Interviewer: The target is an ASCH domain-containing protein from Bacillales: MEHKMRLYDKPFQLMLAGTKTVEIRLNDEKRQAVQNGDTIQFTNLENADQSFKVEVLERVQFDSFQELLKYYDNEEIGVPEDYQLSQKLAEIYQIYSQAEELEYGAVSFRVKRIE

The starting antibody Fv is: VH: EVQLVESGGGLVQPGGSLRLSCAASGFTFSKFKMNWVRQAPGKGLEWVGEINIKSLGDTTHYAESVKGRFTISRDDSKNSLYLQMNSLKTEDTAVYYCARRPKFGDEWDDPEELKQPWGQGTTVTVSS VL: DIVMTQTPLSLSVTPGQPASISCKSSQSLLWISSRMPINWVLQKPGQSPQRLIYEVFFRDSGVPDRFSGSGSGTDFTLKISRVEAEDVGVYYCMQENVISTFGQGTKLEIK

Designer: Every structure and binding effect here is computed rather than measured.

Interviewer: The first trial is L:Trp31Tyr, with each chain numbered sequentially, H: and L: marking heavy and light, and target residues unprefixed. How would you describe its impact on binding?

Designer: Negligible, by prediction. In CDR-L1, the tryptophan lies against Lys10, Pro80, Tyr83 and Glu91, hydrogen-bonding to the last two. Tyrosine keeps only the packing with Pro80 and Tyr83, so a smaller ring seems sufficient. The starting design remains the current lead.

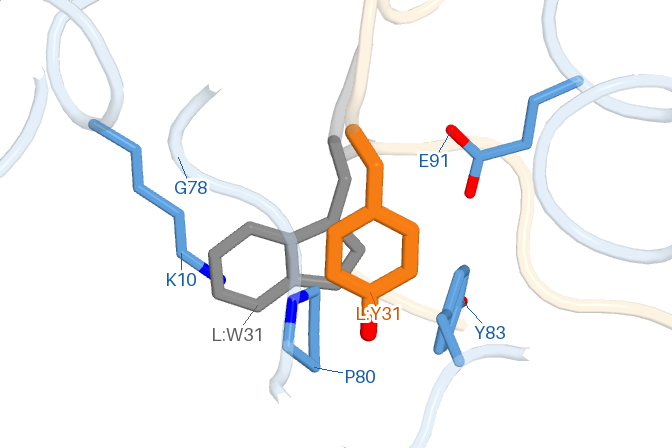
L:Trp31Tyr, with the old side chain gray, the new one orange, and target residues Lys10, Pro80, Tyr83 and Glu91 blue. Dashes in these pictures mark polar contacts in a single prediction; the description keeps to bonds found in a majority of the models.

Interviewer: Describe how the H:Glu107Ile variant binds compared with the current lead.

Designer: It is predicted to bind more weakly. This CDR-H3 glutamate only grazes Lys30, yet with isoleucine the binder cannot be placed reliably. An acid may suit that lysine's surroundings better than a hydrocarbon does. Glutamate stays.

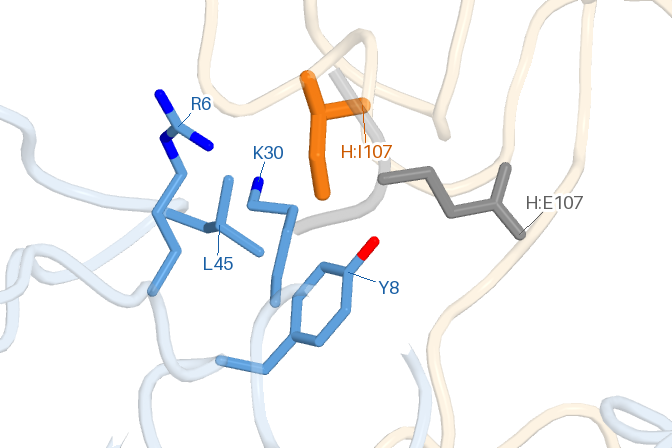
H:Glu107Ile overlaid on the earlier pose, with Arg6, Tyr8, Lys30 and Leu45.

Interviewer: Would H:Ser55Lys with L:Asn97Gly strengthen the grip on the target?

Designer: Yes, predicted binding strengthens, and both carry forward. In CDR-H2, serine hardly reaches Glu103 and Tyr104, whereas the long, positive lysine forms a salt bridge with Glu29. In CDR-L3, glycine gives up most of asparagine's contact with Gln94. Elsewhere, L:Phe58 meets Glu46. The salt bridge is a plausible contributor, but neither mutation is tested alone.

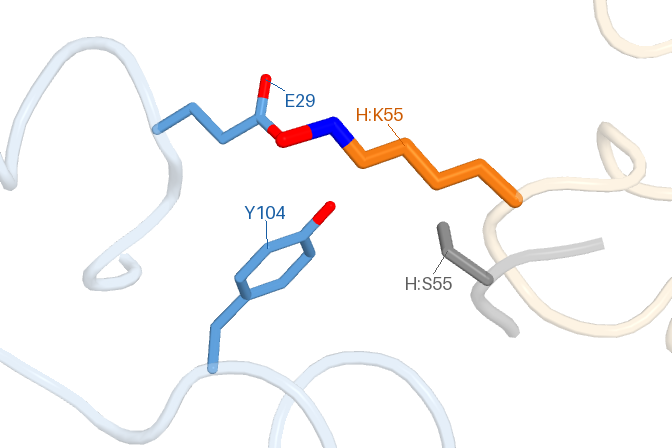
H:Ser55Lys with Glu29 and Tyr104.

Interviewer: Would H:Asp106Leu with L:Phe57Val be worth keeping?

Designer: No, modelled binding declines. The aspartate forms salt bridges with Arg6, Arg25 and Arg31, while the CDR-L2 phenylalanine rests against Tyr8 and Glu46. The variant has no dependable pose. Removing the charge, the ring or both could be responsible.

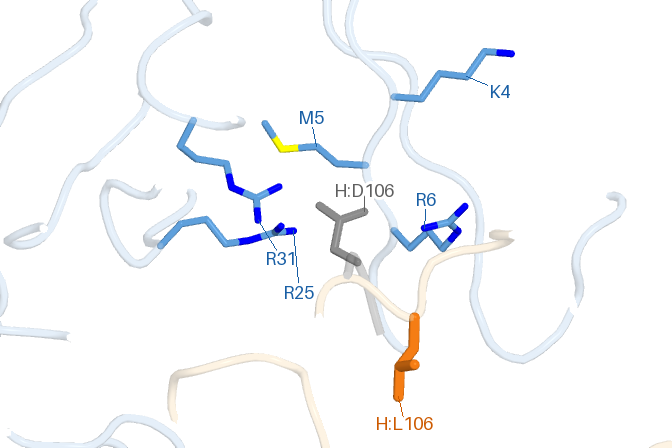
H:Asp106Leu overlaid on the earlier pose, with Met5, Arg6, Arg25 and Arg31.

Interviewer: How would H:Gly105Leu change the interaction?

Designer: It is expected to strengthen it, and joins the current lead. Either residue makes a backbone hydrogen bond to Arg6. Nearby, H:Asp106 and H:Glu107 gain backbone bonds to Arg31 and Lys30 respectively, and H:Lys55 meets Glu103. However, H:Asp106 loses its bridges to Arg25 and Arg31, and L:Glu55 its packing against Tyr8. This mixed exchange offers no clear explanation, though replacing flexible glycine may steady CDR-H3.

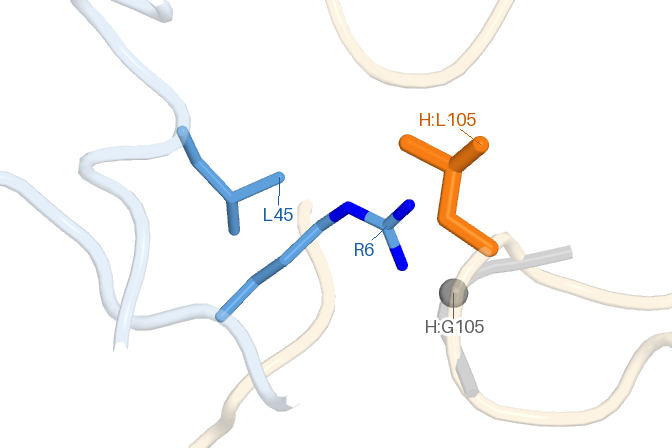
H:Gly105Leu with Arg6 and Leu45, the old binder overlaid on the new pose.

Interviewer: After H:Glu107Lys, how well does this binder bind?

Designer: Far less well, the prediction says, so glutamate stays. It makes a backbone hydrogen bond to Lys30 but sits near the like-charged Glu100, so lysine might look attractive. Yet the variant finds no reliable placement. With isoleucine also unfavorable, I infer that the positive charge around Lys30 matters more than repulsion from Glu100.

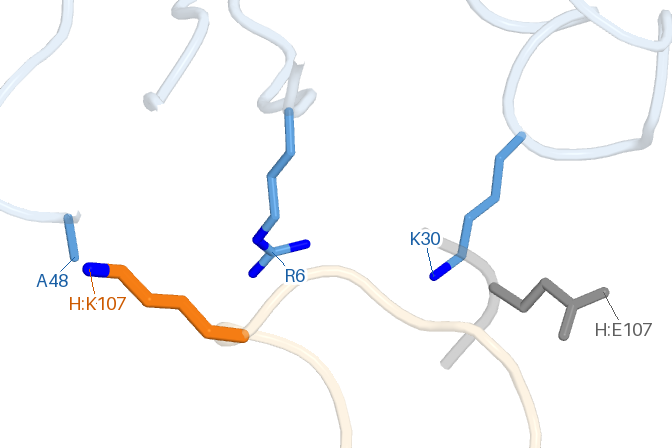
H:Glu107Lys overlaid on the earlier pose, with Arg6, Lys30 and Ala48.

Interviewer: How would you describe the impact of L:Ser33Arg with L:Ile99Asn?

Designer: Strongly negative, as computed, and neither is kept. The serine sits against Ile95, and the isoleucine just brushes Gln94. The variant's pose is uncertain. Bulky, charged arginine may fit poorly beside Ile95, but its effect cannot be separated from making L:99 polar.

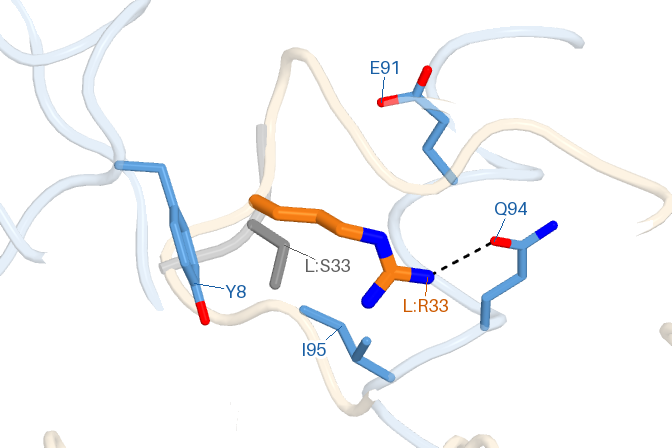
L:Ser33Arg with Tyr8, Glu91, Gln94 and Ile95.

Interviewer: Describe how the L:Arg35Val variant compares with the current lead.

Designer: It is predicted to bind more tightly and takes over as the current lead. Arginine in CDR-L1 touches Ile95 and Tyr96, while valine touches only Ile95. H:Asp106 regains its bridges to Arg25 and Arg31, though L:Ser33 leaves Ile95. A compact, nonpolar side chain probably suits that hydrophobic helix residue better than a long, charged one.

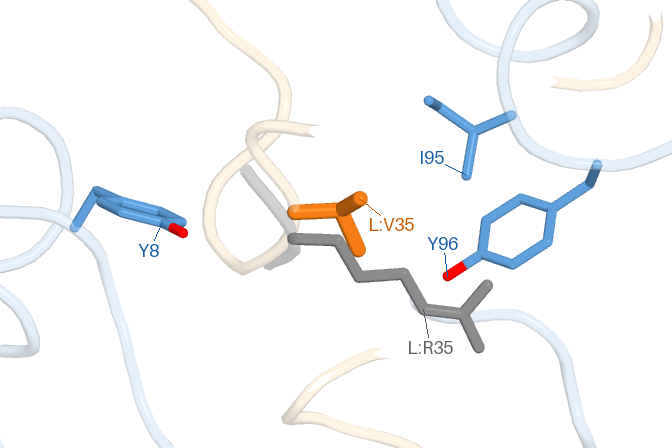
L:Arg35Val with Tyr8, Ile95 and Tyr96.

Interviewer: Would H:Asp109Tyr strengthen the grip?

Designer: No, it greatly weakens the modelled grip, so aspartate stays. Tyrosine lies against Lys30 but cannot replace the salt bridge to it. Hydrogen bonds also vanish from H:Leu105 to Arg6, H:Trp108 to Lys30 and L:Glu55 to Tyr8, suggesting that this charge pair helps position the wider interface.

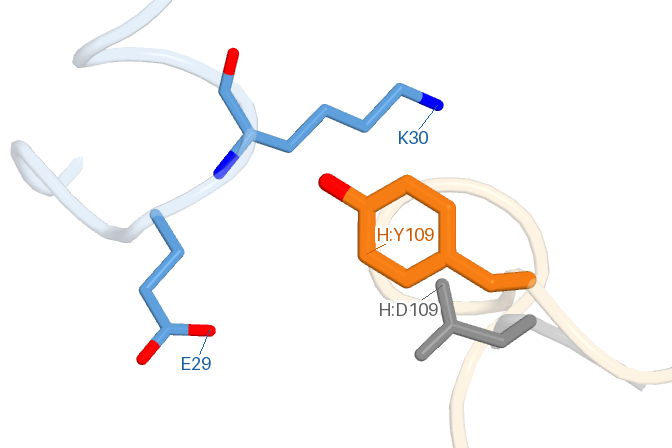
H:Asp109Tyr with Glu29 and Lys30.

Interviewer: If L:Leu29Tyr were adopted, would it be worth keeping?

Designer: Not especially; predicted binding barely changes. Leucine skims Glu91 and Gln94, and the larger tyrosine settles against Gln94. Extra contact with that polar side chain apparently adds little here, so leucine stays.

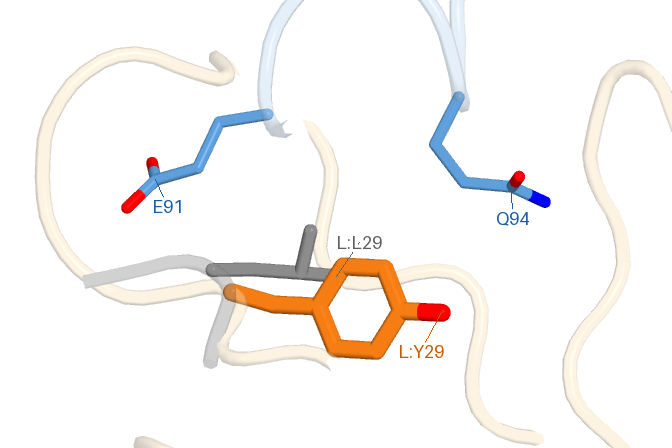
L:Leu29Tyr with Glu91 and Gln94.

Interviewer: How would L:Leu29Arg with L:Glu55Ile change the interaction?

Designer: They are predicted to weaken it sharply, and both are dropped. Arginine, like leucine, scarcely reaches Glu91. Isoleucine loses the hydrogen bonding between the CDR-L2 glutamate and Tyr8. H:Glu107 and H:Trp108 also lose their backbone bonds to Lys30, although H:Phe104 meets Asp28 and L:Phe57 meets Leu45. I suspect the loss of Tyr8's polar partner, but this trial doesn't isolate it.

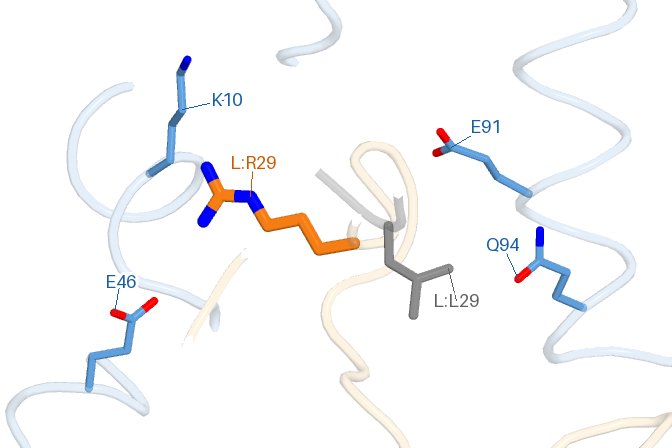
L:Leu29Arg with Lys10, Glu46, Glu91 and Gln94.

Interviewer: After H:Phe104Leu and L:Gly97Tyr, how well does it bind?

Designer: Much less well in the prediction, so neither carries forward. The phenylalanine has only marginal contact with Ile95, as does the glycine with Gln94, and the variant yields no trustworthy pose. Those contacts don't explain the drop; crowding or altered loop shape might.

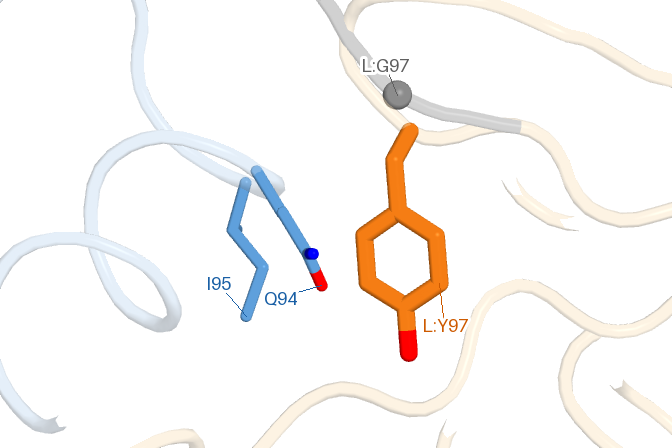
L:Gly97Tyr with Gln94 and Ile95.

Interviewer: How would you describe the impact of L:Trp31Asp with L:Val35Arg?

Designer: Negative, by prediction, so the current lead stands. There, the tryptophan now nestles among Ile24, Val79, Tyr83, Lys88, Glu91 and Ile92. Aspartate abandons that largely hydrophobic patch and only grazes Tyr8 and Ile95. Arginine again reaches beyond Ile95 to Tyr96, L:Leu30 meets Glu91, and H:Asp106 loses its Arg31 bridge. Since arginine alone already ranks below valine, the aspartate's share is unclear.

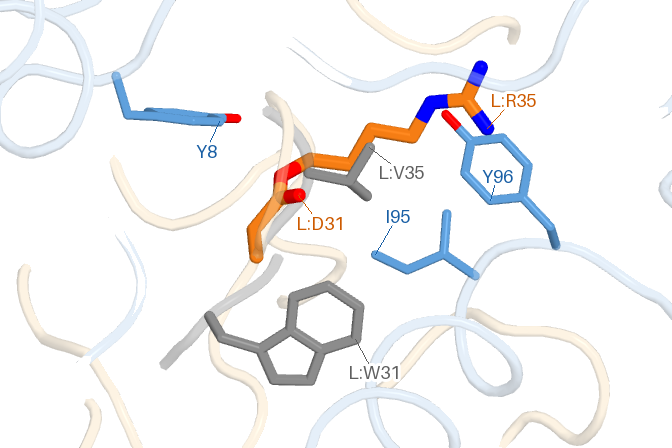
L:Trp31Asp and L:Val35Arg with Tyr8, Ile95 and Tyr96, the old binder overlaid on the new pose.

Interviewer: Describe how the variant with L:Leu30Ile and L:Gln95Tyr binds.

Designer: About as the current lead does, computationally, and neither is adopted. Isoleucine loses leucine's faint contact with Tyr83 and Glu91. In CDR-L3, tyrosine brushes Gln94 as glutamine does, and also the target's Ile95. New packing of L:Ser34 against Arg25 and L:Val98 against Ile95 brings no evident net benefit.

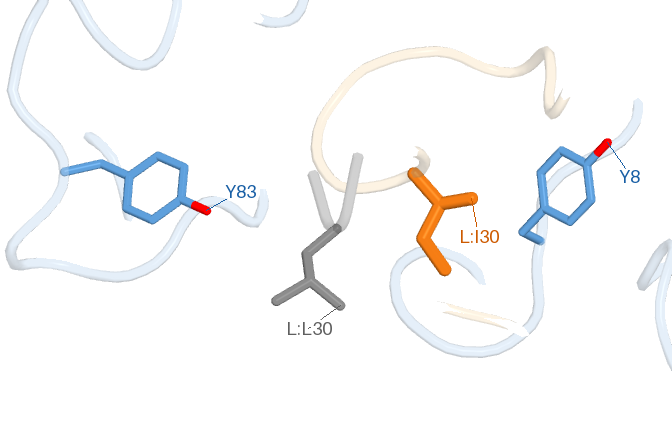
L:Leu30Ile with Tyr8 and Tyr83.

Interviewer: Would L:Val35Phe strengthen the grip?

Designer: No, the predicted grip weakens, so valine stays. Phenylalanine keeps the Ile95 contact and adds Tyr96, while L:Ser34 gains a hydrogen bond to Arg25. Those gains don't explain the decline. However, arginine and phenylalanine both reach Tyr96 and both trail valine, which suggests that size matters here even without a charge.

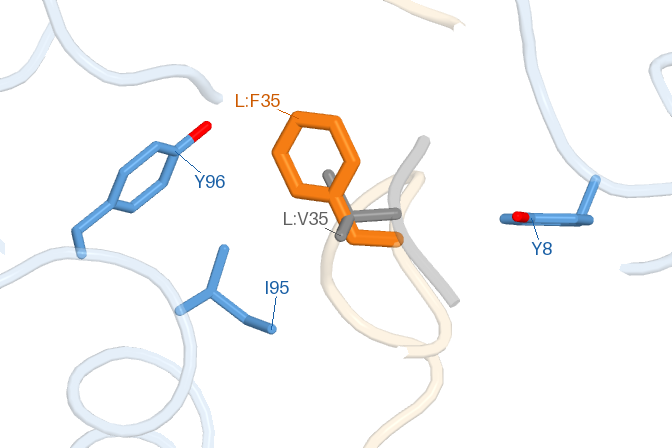
L:Val35Phe with Tyr8, Ile95 and Tyr96.

Interviewer: Would L:Trp31Tyr with L:Ile32Leu be worth keeping?

Designer: Not especially; computed binding hardly moves, and the current lead stands. Tyrosine gives up tryptophan's broad packing, retaining just a light touch on Glu91. Next door, leucine trades isoleucine's Glu91 contact for Ile92 and Ile95. That hydrophobic match may compensate, although tyrosine alone is also tolerated in the starting design.

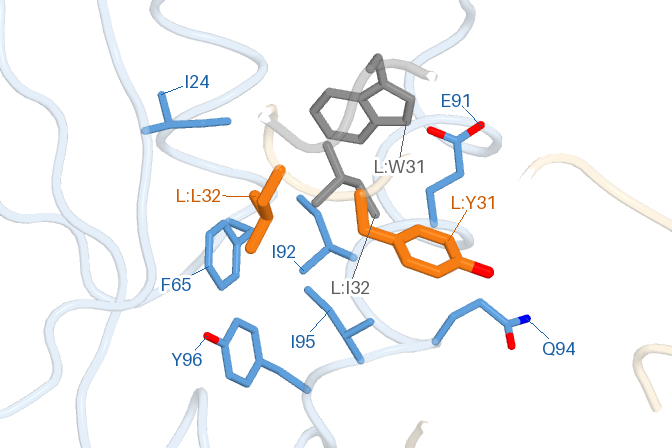
L:Trp31Tyr and L:Ile32Leu with Ile24, Glu91, Ile92 and Ile95, the old binder overlaid on the new pose.

Interviewer: How would H:Trp108Tyr with L:Gln95Ile change the interaction?

Designer: They are expected to strengthen it, and both are kept. Tyrosine preserves tryptophan's backbone hydrogen bond to Lys30, which needs no particular ring. Isoleucine fits against Gln94, which glutamine only skims, and L:Gln27 gains contact with Ala90. Closer packing along that helix may help, but the credit belongs to the pair.

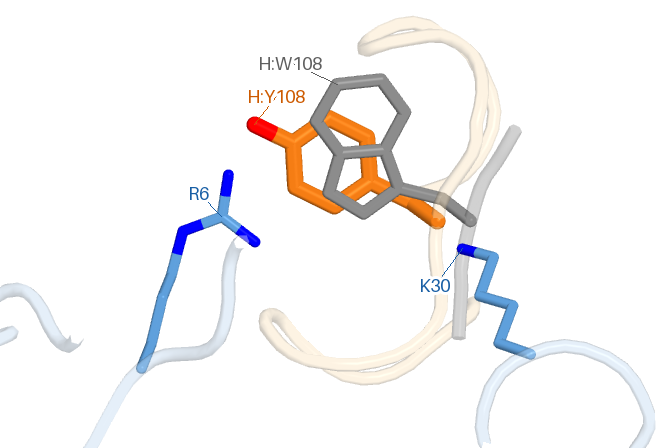
H:Trp108Tyr with Arg6 and Lys30.

Interviewer: Which design ranks best overall?

Designer: The one carrying H:Ser55Lys, H:Gly105Leu, H:Trp108Tyr, L:Arg35Val, L:Gln95Ile and L:Asn97Gly. Its predicted binding is far better than the starting design's, and its interface is modelled with confidence.

Its sequence is: VH: EVQLVESGGGLVQPGGSLRLSCAASGFTFSKFKMNWVRQAPGKGLEWVGEINIKKLGDTTHYAESVKGRFTISRDDSKNSLYLQMNSLKTEDTAVYYCARRPKFLDEYDDPEELKQPWGQGTTVTVSS VL: DIVMTQTPLSLSVTPGQPASISCKSSQSLLWISSVMPINWVLQKPGQSPQRLIYEVFFRDSGVPDRFSGSGSGTDFTLKISRVEAEDVGVYYCMIEGVISTFGQGTKLEIK

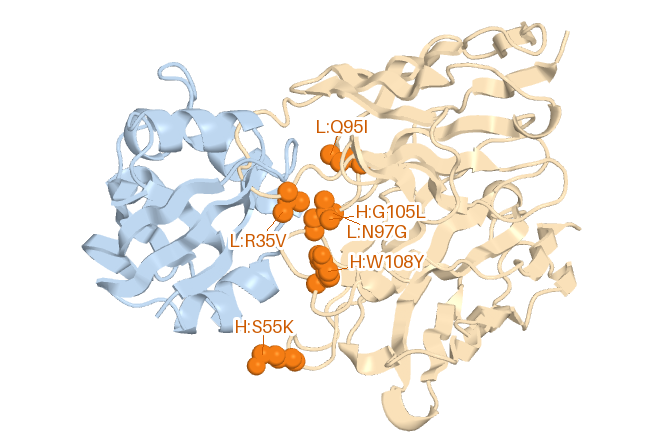
The final complex, with the target pale blue, the binder pale orange and side chains that differ from the start as orange spheres.

Interviewer: What does this target want from a binder?

Designer: The predictions favor matched charges on the heavy chain. An acidic CDR-H3 pairs H:Asp106 with Arg25 and Arg31, and H:Asp109 with Lys30, while H:Leu105, H:Glu107 and H:Tyr108 supply backbone hydrogen bonds to Arg6 or Lys30. Leucine is preferred to glycine at H:105. The target's acids take lysines, with H:Lys33 meeting Glu100 and H:Lys55 meeting Glu29.

On the light chain, they favor compact, nonpolar packing, most clearly L:Val35 against Ile95. The best design also sets L:Ile32 against Ile92, and L:Ile95 and L:Val98 against Gln94. Tyr8 receives a hydrogen bond from L:Glu55 and an aromatic neighbor in L:Phe57. Either tryptophan or tyrosine serves at L:31.

They disfavor replacing the acids at H:107 or H:109, and placing large side chains at L:35. Paired mutations suggest, less certainly, avoiding the loss of H:Asp106, L:Glu55 or L:Phe57, and keeping bulk away from L:33 and L:97.